# Mutations in a minibinder against an N-acetyltransferase domain-containing protein

The target is an N-acetyltransferase domain-containing protein.

Target sequence: MDIPTLYTERLILRPLELADAEAIQQQFPHWEVVRYLNALVPWPYPADGALTYLRDSALPAMARGEEWHWSIRLKSAPGRLIGTISLMNEQDNNRGFWLAPLWQGQGLMSEASAAATDYWFETLGRSVLHVPKAVPNIGSRKLSQRTGMRLIGTDEGDFVSGRLPREIWEITREEWRQQR

Starting binder sequence: PSPLTPDERAYLERLHPILKRRGANPKAIAIVEFLLEHGDNLTAEERRALVRRVRVLAGYNPSAD

Here is the predicted structure of the unmutated complex.
Amino acid sequence: MDIPTLYTERLILRPLELADAEAIQQQFPHWEVVRYLNALVPWPYPADGALTYLRDSALPAMARGEEWHWSIRLKSAPGRLIGTISLMNEQDNNRGFWLAPLWQGQGLMSEASAAATDYWFETLGRSVLHVPKAVPNIGSRKLSQRTGMRLIGTDEGDFVSGRLPREIWEITREEWRQQR
Amino acid sequence: PSPLTPDERAYLERLHPILKRRGANPKAIAIVEFLLEHGDNLTAEERRALVRRVRVLAGYNPSAD
Repeated sequence: MDIPTLYTERLILRPLELADAEAIQQQFPHWEVVRYLNALVPWPYPADGALTYLRDSALPAMARGEEWHWSIRLKSAPGRLIGTISLMNEQDNNRGFWLAPLWQGQGLMSEASAAATDYWFETLGRSVLHVPKAVPNIGSRKLSQRTGMRLIGTDEGDFVSGRLPREIWEITREEWRQQR
Repeated sequence: PSPLTPDERAYLERLHPILKRRGANPKAIAIVEFLLEHGDNLTAEERRALVRRVRVLAGYNPSAD
């Protein structure tokens, strides 16, 4: 399956490839990036963590048409990977992302999210998007609020930093189209 | 063969209840239990390969929203 490159005002979202392993290995393994991510992320992060993730998980799932993974890059410096964004057909977990700390707080994740969410609804033809988030992850909550998502449930989740209260947020295709 | 490192043991011990709670693929749970009980009988690379298999079977996606 061919996953397209997506473009926004400031960003290029380019499908992940094996050559991205080195950049991910440099940018990803920081506590402020990983602490609210999936508990399956090993911590300390192994020296081959990015390579094995791409080789054994992300790229095979992309080839099967089950997941969509992009590197996030600035148009002004497209050789530099600054994060990733992903779409998945998983129940209650359809979108995930991380951004290197230097690039947080500048609206870049909102911009990347909008492009990926548009792909989810308009290209993949999905009807609803669900995202989980750790309750202490204030930045992710603000992103969901700004993009018009609704809190639909709470439970507990397992994150790199431990077991925490978790929220499930939802937006439908119709709600997305209304605010576009 | 070499003994499980403290980091390997801590990761497996943390992961085991999480996989059970999530209802993960039974093969993933069985591999974790095998590594905790018998992992000292493997090389470090053999253990790493099995841990990678656990993550694949569990649907490993490091990102979150």

All structures and binding outcomes here are computed predictions, not laboratory measurements.

## N61S

Problem: What happens when serine replaces N61 in the binder's C-terminal loop?

Solution: Predicted binding is weaker, so the starting design remains the parent. N61 rests against target M88 and hydrogen-bonds through its backbone to target N38. Serine may be too short to keep that packing, but the variant cannot be placed reliably.

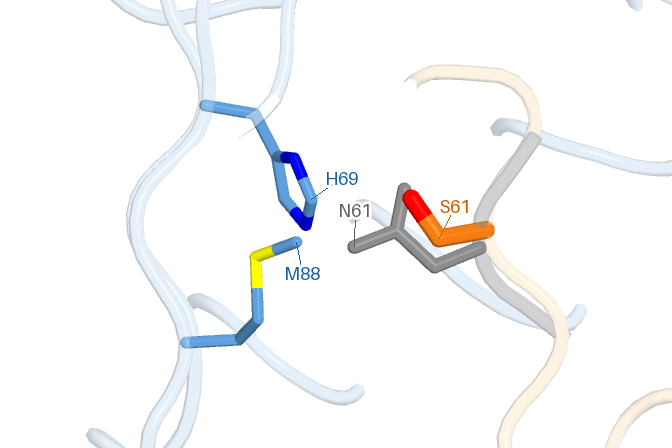
N61S near target H69 and M88, with the old side chain gray, the new one orange and target residues blue. Only one of the repeated predictions is pictured each time, with dashes for its possible hydrogen bonds; the discussion ignores those that don't recur across predictions.

## L19Y

Problem: How does tyrosine fare in place of L19 in the binder's first helix?

Solution: The variant ranks lower and is dropped. L19 only grazes target L40. A bulky ring may fit poorly here, although no dependable bound structure is available to confirm it.

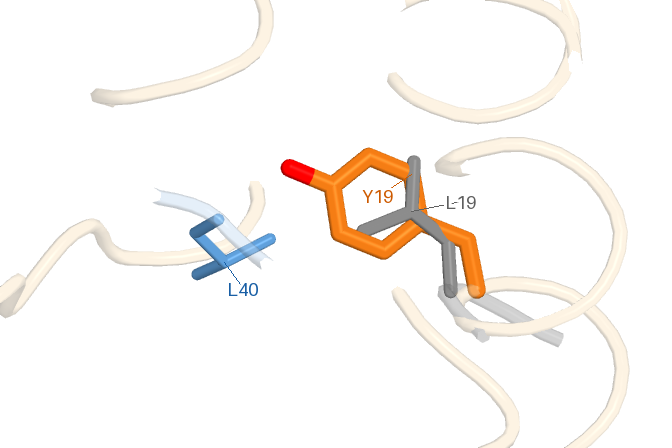
L19Y beside target L40.

## L15D and R55N

Problem: What follows from putting aspartate at binder position 15 and asparagine at 55, in the third helix?

Solution: Predicted affinity is much lower, and the parent stays. L15 packs against target L40, while binder R55 brushes target L40 and P42. The variant's placement is uncertain. A charge facing hydrophobic L40 is plausibly costly, but neither mutation is tested alone.

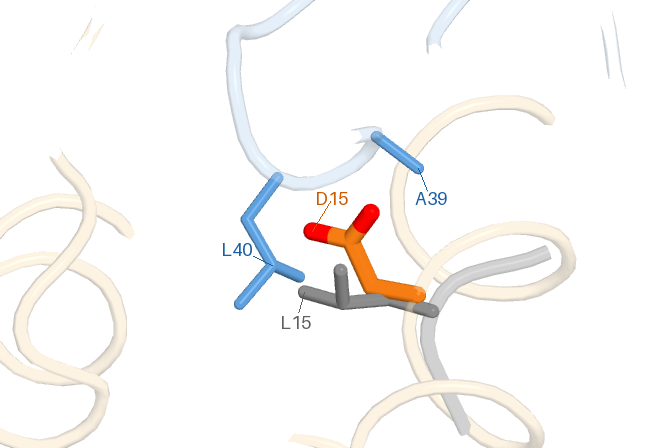
L15D with target A39 and L40.

## V56Y

Problem: What is the effect of enlarging binder V56, in the third helix, to tyrosine?

Solution: This variant is predicted to bind more weakly and is set aside. Valine sits against target D56, whereas tyrosine only skims target D56 and R64. Binder Y60 gains a backbone hydrogen bond to target S57, apparently too little to offset the looser fit.

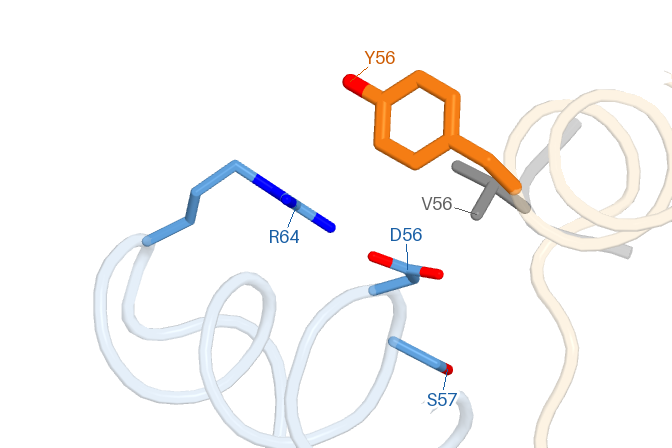
V56Y near target D56, S57 and R64.

## L19R and R55M

Problem: How does the binder respond to gaining an arginine at 19 while trading the one at 55 for methionine?

Solution: It ranks below the parent, which is retained. Both original residues lightly touch target L40, and binder R55 also grazes target P42. With no trustworthy arrangement for the new complex, contacts cannot explain the decline.

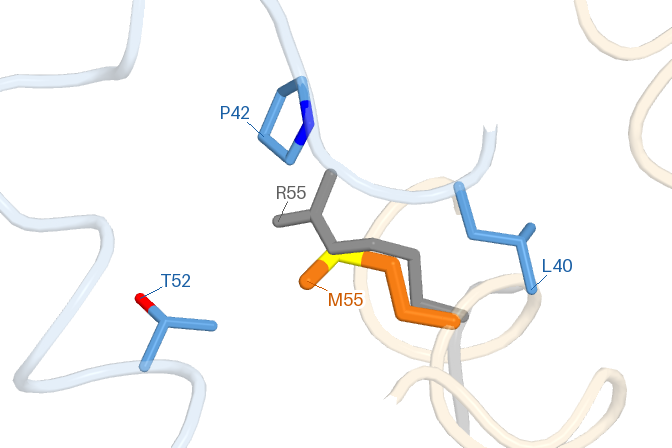
R55M with target L40, P42 and T52.

## A58Y

Problem: What does tyrosine do in place of A58 in the binder's third helix?

Solution: Predicted binding is far weaker, so alanine stays. Its methyl group just reaches target L40. The variant has no reliable docked position; perhaps the ring crowds the interface or the binder's own helices.

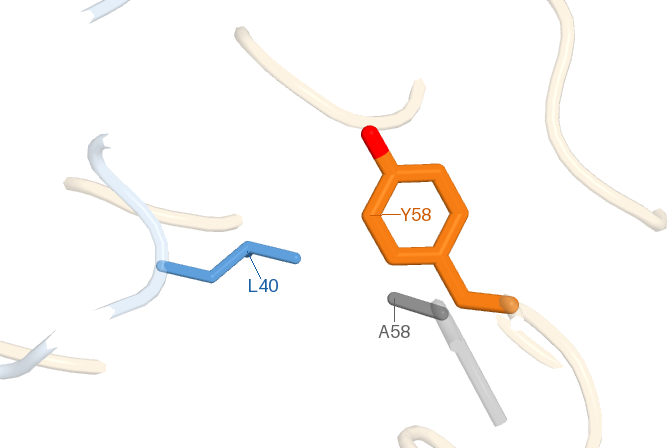
A58Y beside target L40.

## L19K and V56D

Problem: Where does a binder with lysine at 19 and aspartate at 56 rank?

Solution: It ranks far lower and is discarded. In the parent, L19 grazes target L40 and V56 leans on target D56. The new aspartate could repel that target aspartate, but the geometry is unresolved and lysine may contribute too.

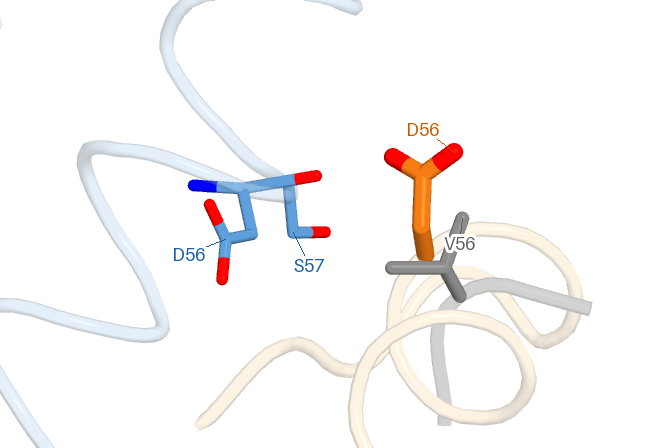
V56D near target D56 and S57.

## S63Y and D65L

Problem: What happens when the binder's terminal loop takes tyrosine at 63 and leucine at 65?

Solution: Predicted affinity is much higher, and this variant becomes the parent. S63 lies against target G96 and F97. Y63 keeps those contacts, adds target L37, S86 and W98, and hydrogen-bonds to target T84 and, through its backbone, N93.

Position 65 gives up its old contacts, including salt bridges to target R95 and K133. Leucine instead nestles among target L37, N38, P132 and F159, with a backbone hydrogen bond to target R166. The loop rearranges: binder A64 loses its backbone bond to target F97, and binder P62 gains one to target N38. Burying more nonpolar surface probably explains the gain, though the credit cannot be divided.

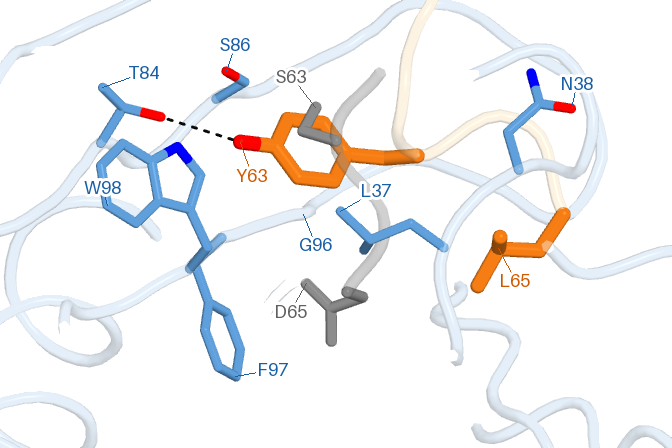
S63Y and D65L near target L37, N38, T84, F97 and W98, with the old binder overlaid on the new pose.

## L15I

Problem: Does exchanging binder L15 for its isomer isoleucine matter?

Solution: The variant is predicted to bind more tightly, and I15 is carried forward. Both residues pack against target L40. Isoleucine's branching may fit more snugly, but the contacts reveal no difference.

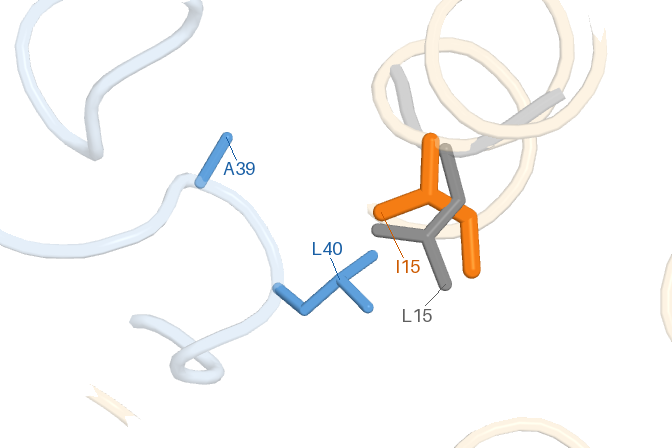
L15I with target A39 and L40.

## Y11A and L65V

Problem: What results from shrinking both Y11, in the binder's first helix, and its terminal L65?

Solution: Predicted binding is much weaker, and neither mutation is kept. Y11 covers target L40 and P42 and hydrogen-bonds to the L40 backbone. Alanine holds no lasting contact, and binder D7 loses target P44. V65 retains leucine's partners, making Y11A the likelier cause, though it is not isolated.

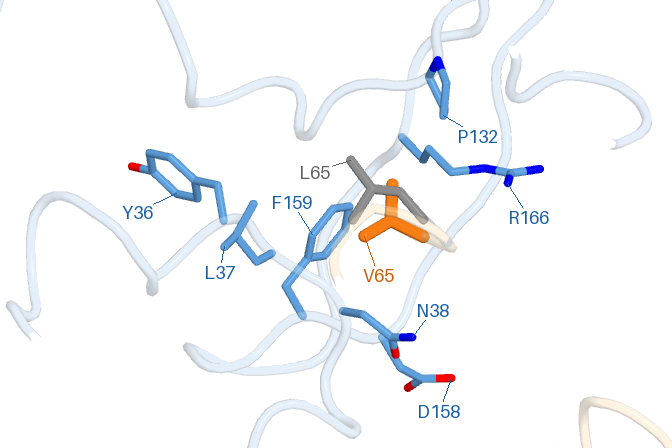
L65V among target L37, N38, P132, F159 and R166.

## I18V

Problem: How does trimming I18 to valine in the binder's first helix affect the ranking?

Solution: The variant ranks higher and takes over as parent. Isoleucine contacts target D158; valine contacts both D158 and A39, although binder Y63 loses its packing against target M88. The smaller side chain may let the helix settle closer.

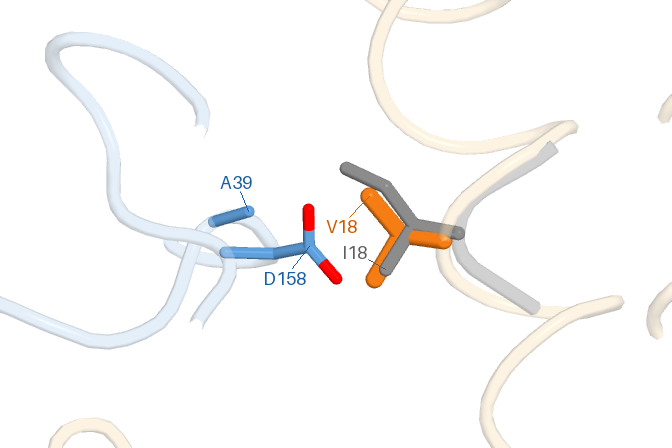
I18V with target A39 and D158.

## R22Q and A64V

Problem: What comes of pairing glutamine at 22 in the binder's first helix with valine at 64 in its loop?

Solution: Predicted affinity is far lower, so the parent stands. R22 hydrogen-bonds to target N38 and the D158 backbone, while glutamine finds no stable partner. Unlike the lightly touching alanine, V64 packs against target M88, N93 and G96 and bonds to the N38 backbone, but binder P62, Y63 and L65 each lose an interaction. Either the missing arginine or the disturbed loop could be responsible.

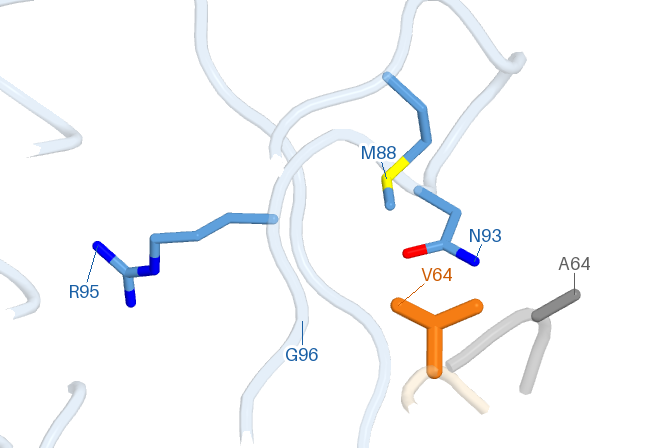
A64V near target M88, N93 and G96, with the old binder overlaid on the new pose.

## R21P

Problem: How does proline fare at position 21 in the binder's first helix?

Solution: It ranks far lower, and R21 is retained. Arginine forms a salt bridge with target D158 and lies against target R163 despite their like charges. Proline keeps neither interaction, and binder Y11 loses its hold on target L40. Lacking an amide hydrogen, proline may also distort the helix.

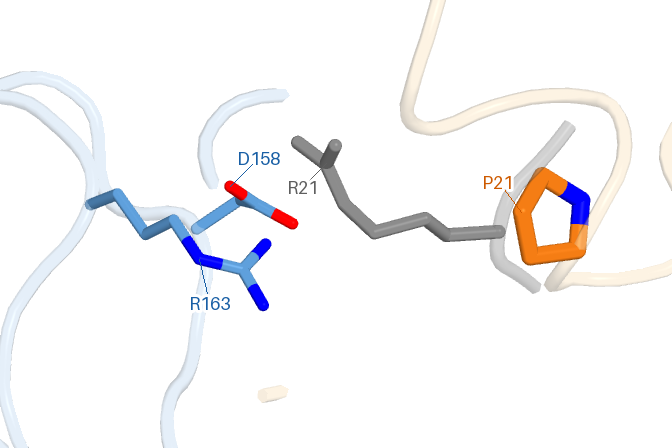
R21P with target D158 and R163.

## Y60I and P62W

Problem: What if the binder's loop carries isoleucine at 60 and tryptophan at 62?

Solution: The variant is predicted to bind much more weakly and is dropped. Y60 contacts target L40, V41 and Y53; isoleucine reaches only L40. W62 adds target P42 and Y45 but loses proline's backbone hydrogen bond to target N38. Binder Y63 also loses its bonds to target T84 and N93, suggesting that the pair pulls the loop out of position.

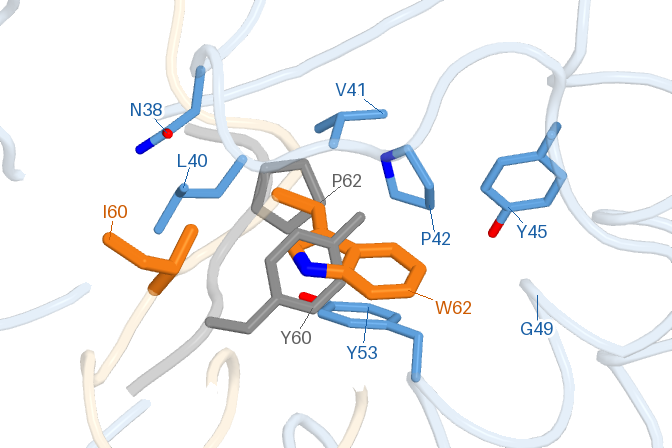
Y60I and P62W near target N38, L40, V41, P42, Y45 and Y53.

## I15S

Problem: What is the effect of serine at binder position 15?

Solution: Predicted binding is far weaker, so I15 stays. Serine scarcely reaches target L40, against which isoleucine packs. Binder V18 picks up contact with L40, but this seemingly cannot replace a sizeable hydrophobic side chain at 15.

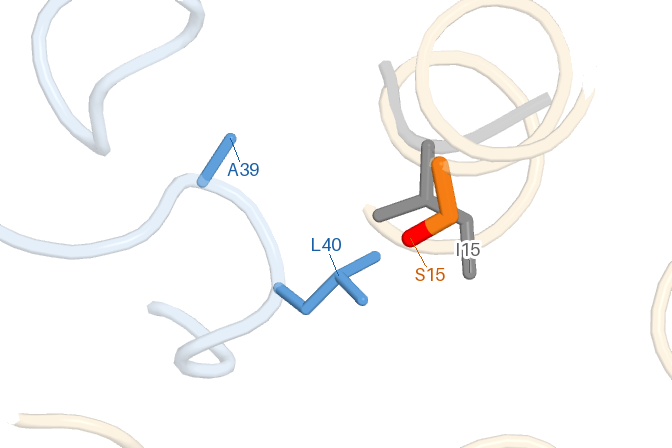
I15S beside target A39 and L40.

## A64K and L65D

Problem: How does a binder ending in lysine and aspartate compare with the parent?

Solution: Predicted affinity is about the same, and the parent is kept. Where alanine makes only glancing contact, K64 forms salt bridges with target E67 and E90 and a backbone hydrogen bond to target N38. D65 pairs with target R166 but forfeits leucine's packing. The gains and losses may cancel.

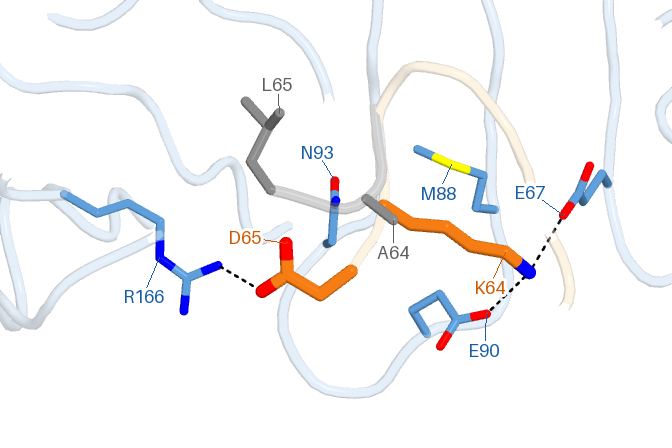
A64K and L65D near target E67, E90 and R166, with the old binder overlaid on the new pose.

## R55L and A64K

Problem: What happens when A64K comes instead with leucine at binder position 55?

Solution: Predicted binding is stronger, and both mutations enter the parent. K64 again bridges target E67 and E90, now with binder L65 intact. Binder R55 packs only against target P42, whereas leucine also covers L40. Binder R48 gains contacts with target P46, D48 and T52. Charge pairing and hydrophobic packing may both help, but neither mutation is tested alone.

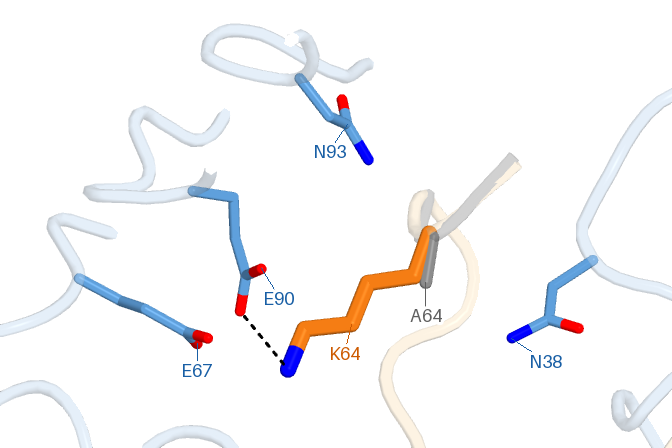
A64K with target N38, E67, E90 and N93.

## Y11T

Problem: How does threonine compare with tyrosine at binder position 11?

Solution: The variant ranks lower, and Y11 remains. Threonine hydrogen-bonds to the backbone of target W43 instead of L40 and loses the ring's packing against L40 and P42. A substitute hydrogen bond apparently does not make up for the aromatic surface.

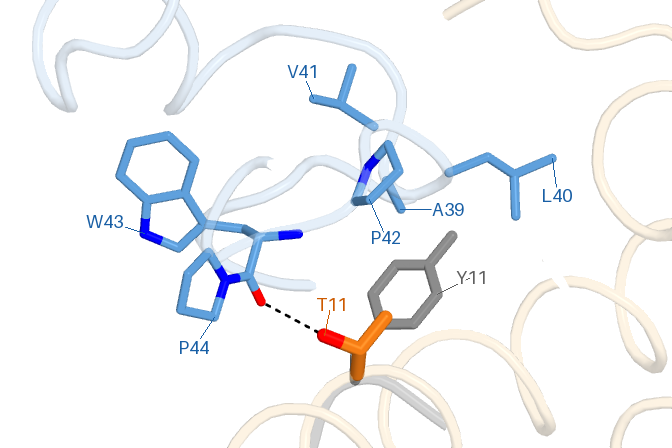
Y11T near target L40, P42 and W43.

## The resulting design

The best design carries L15I, I18V, R55L, S63Y, A64K and D65L. It ranks far higher than the start, and its interface is predicted with confidence.

Final sequence: PSPLTPDERAYLERIHPVLKRRGANPKAIAIVEFLLEHGDNLTAEERRALVRRVLVLAGYNPYKL

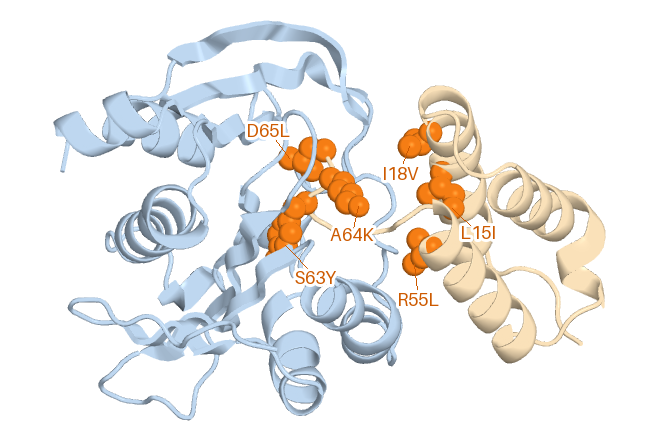
The final complex, with the target pale blue, the binder pale orange and side chains that differ from the start as orange spheres.

## What this target wants from a binder

The predictions favor hydrophobic cover over target L40 and P42, supplied by binder Y11, I15, L19, L55 and Y60. Along the first helix, they prefer a compact valine at 18 and retain arginines at 21 and 22, facing target D158 and N38.

In the binder's loop, the favored combination has N61 and P62 making backbone bonds to target N38, an aromatic Y63 reaching target T84 and W98, a positive K64 beside target E67 and E90, and a nonpolar L65 against target P132 and F159.

The predictions disfavor small or polar replacements at binder positions 11 and 15, tyrosine at 19, 56 or 58, proline at 21 and serine at 61. Charges at 19 or 56, R22Q with A64V, and Y60I with P62W also look unfavorable, though that evidence comes only from paired mutations.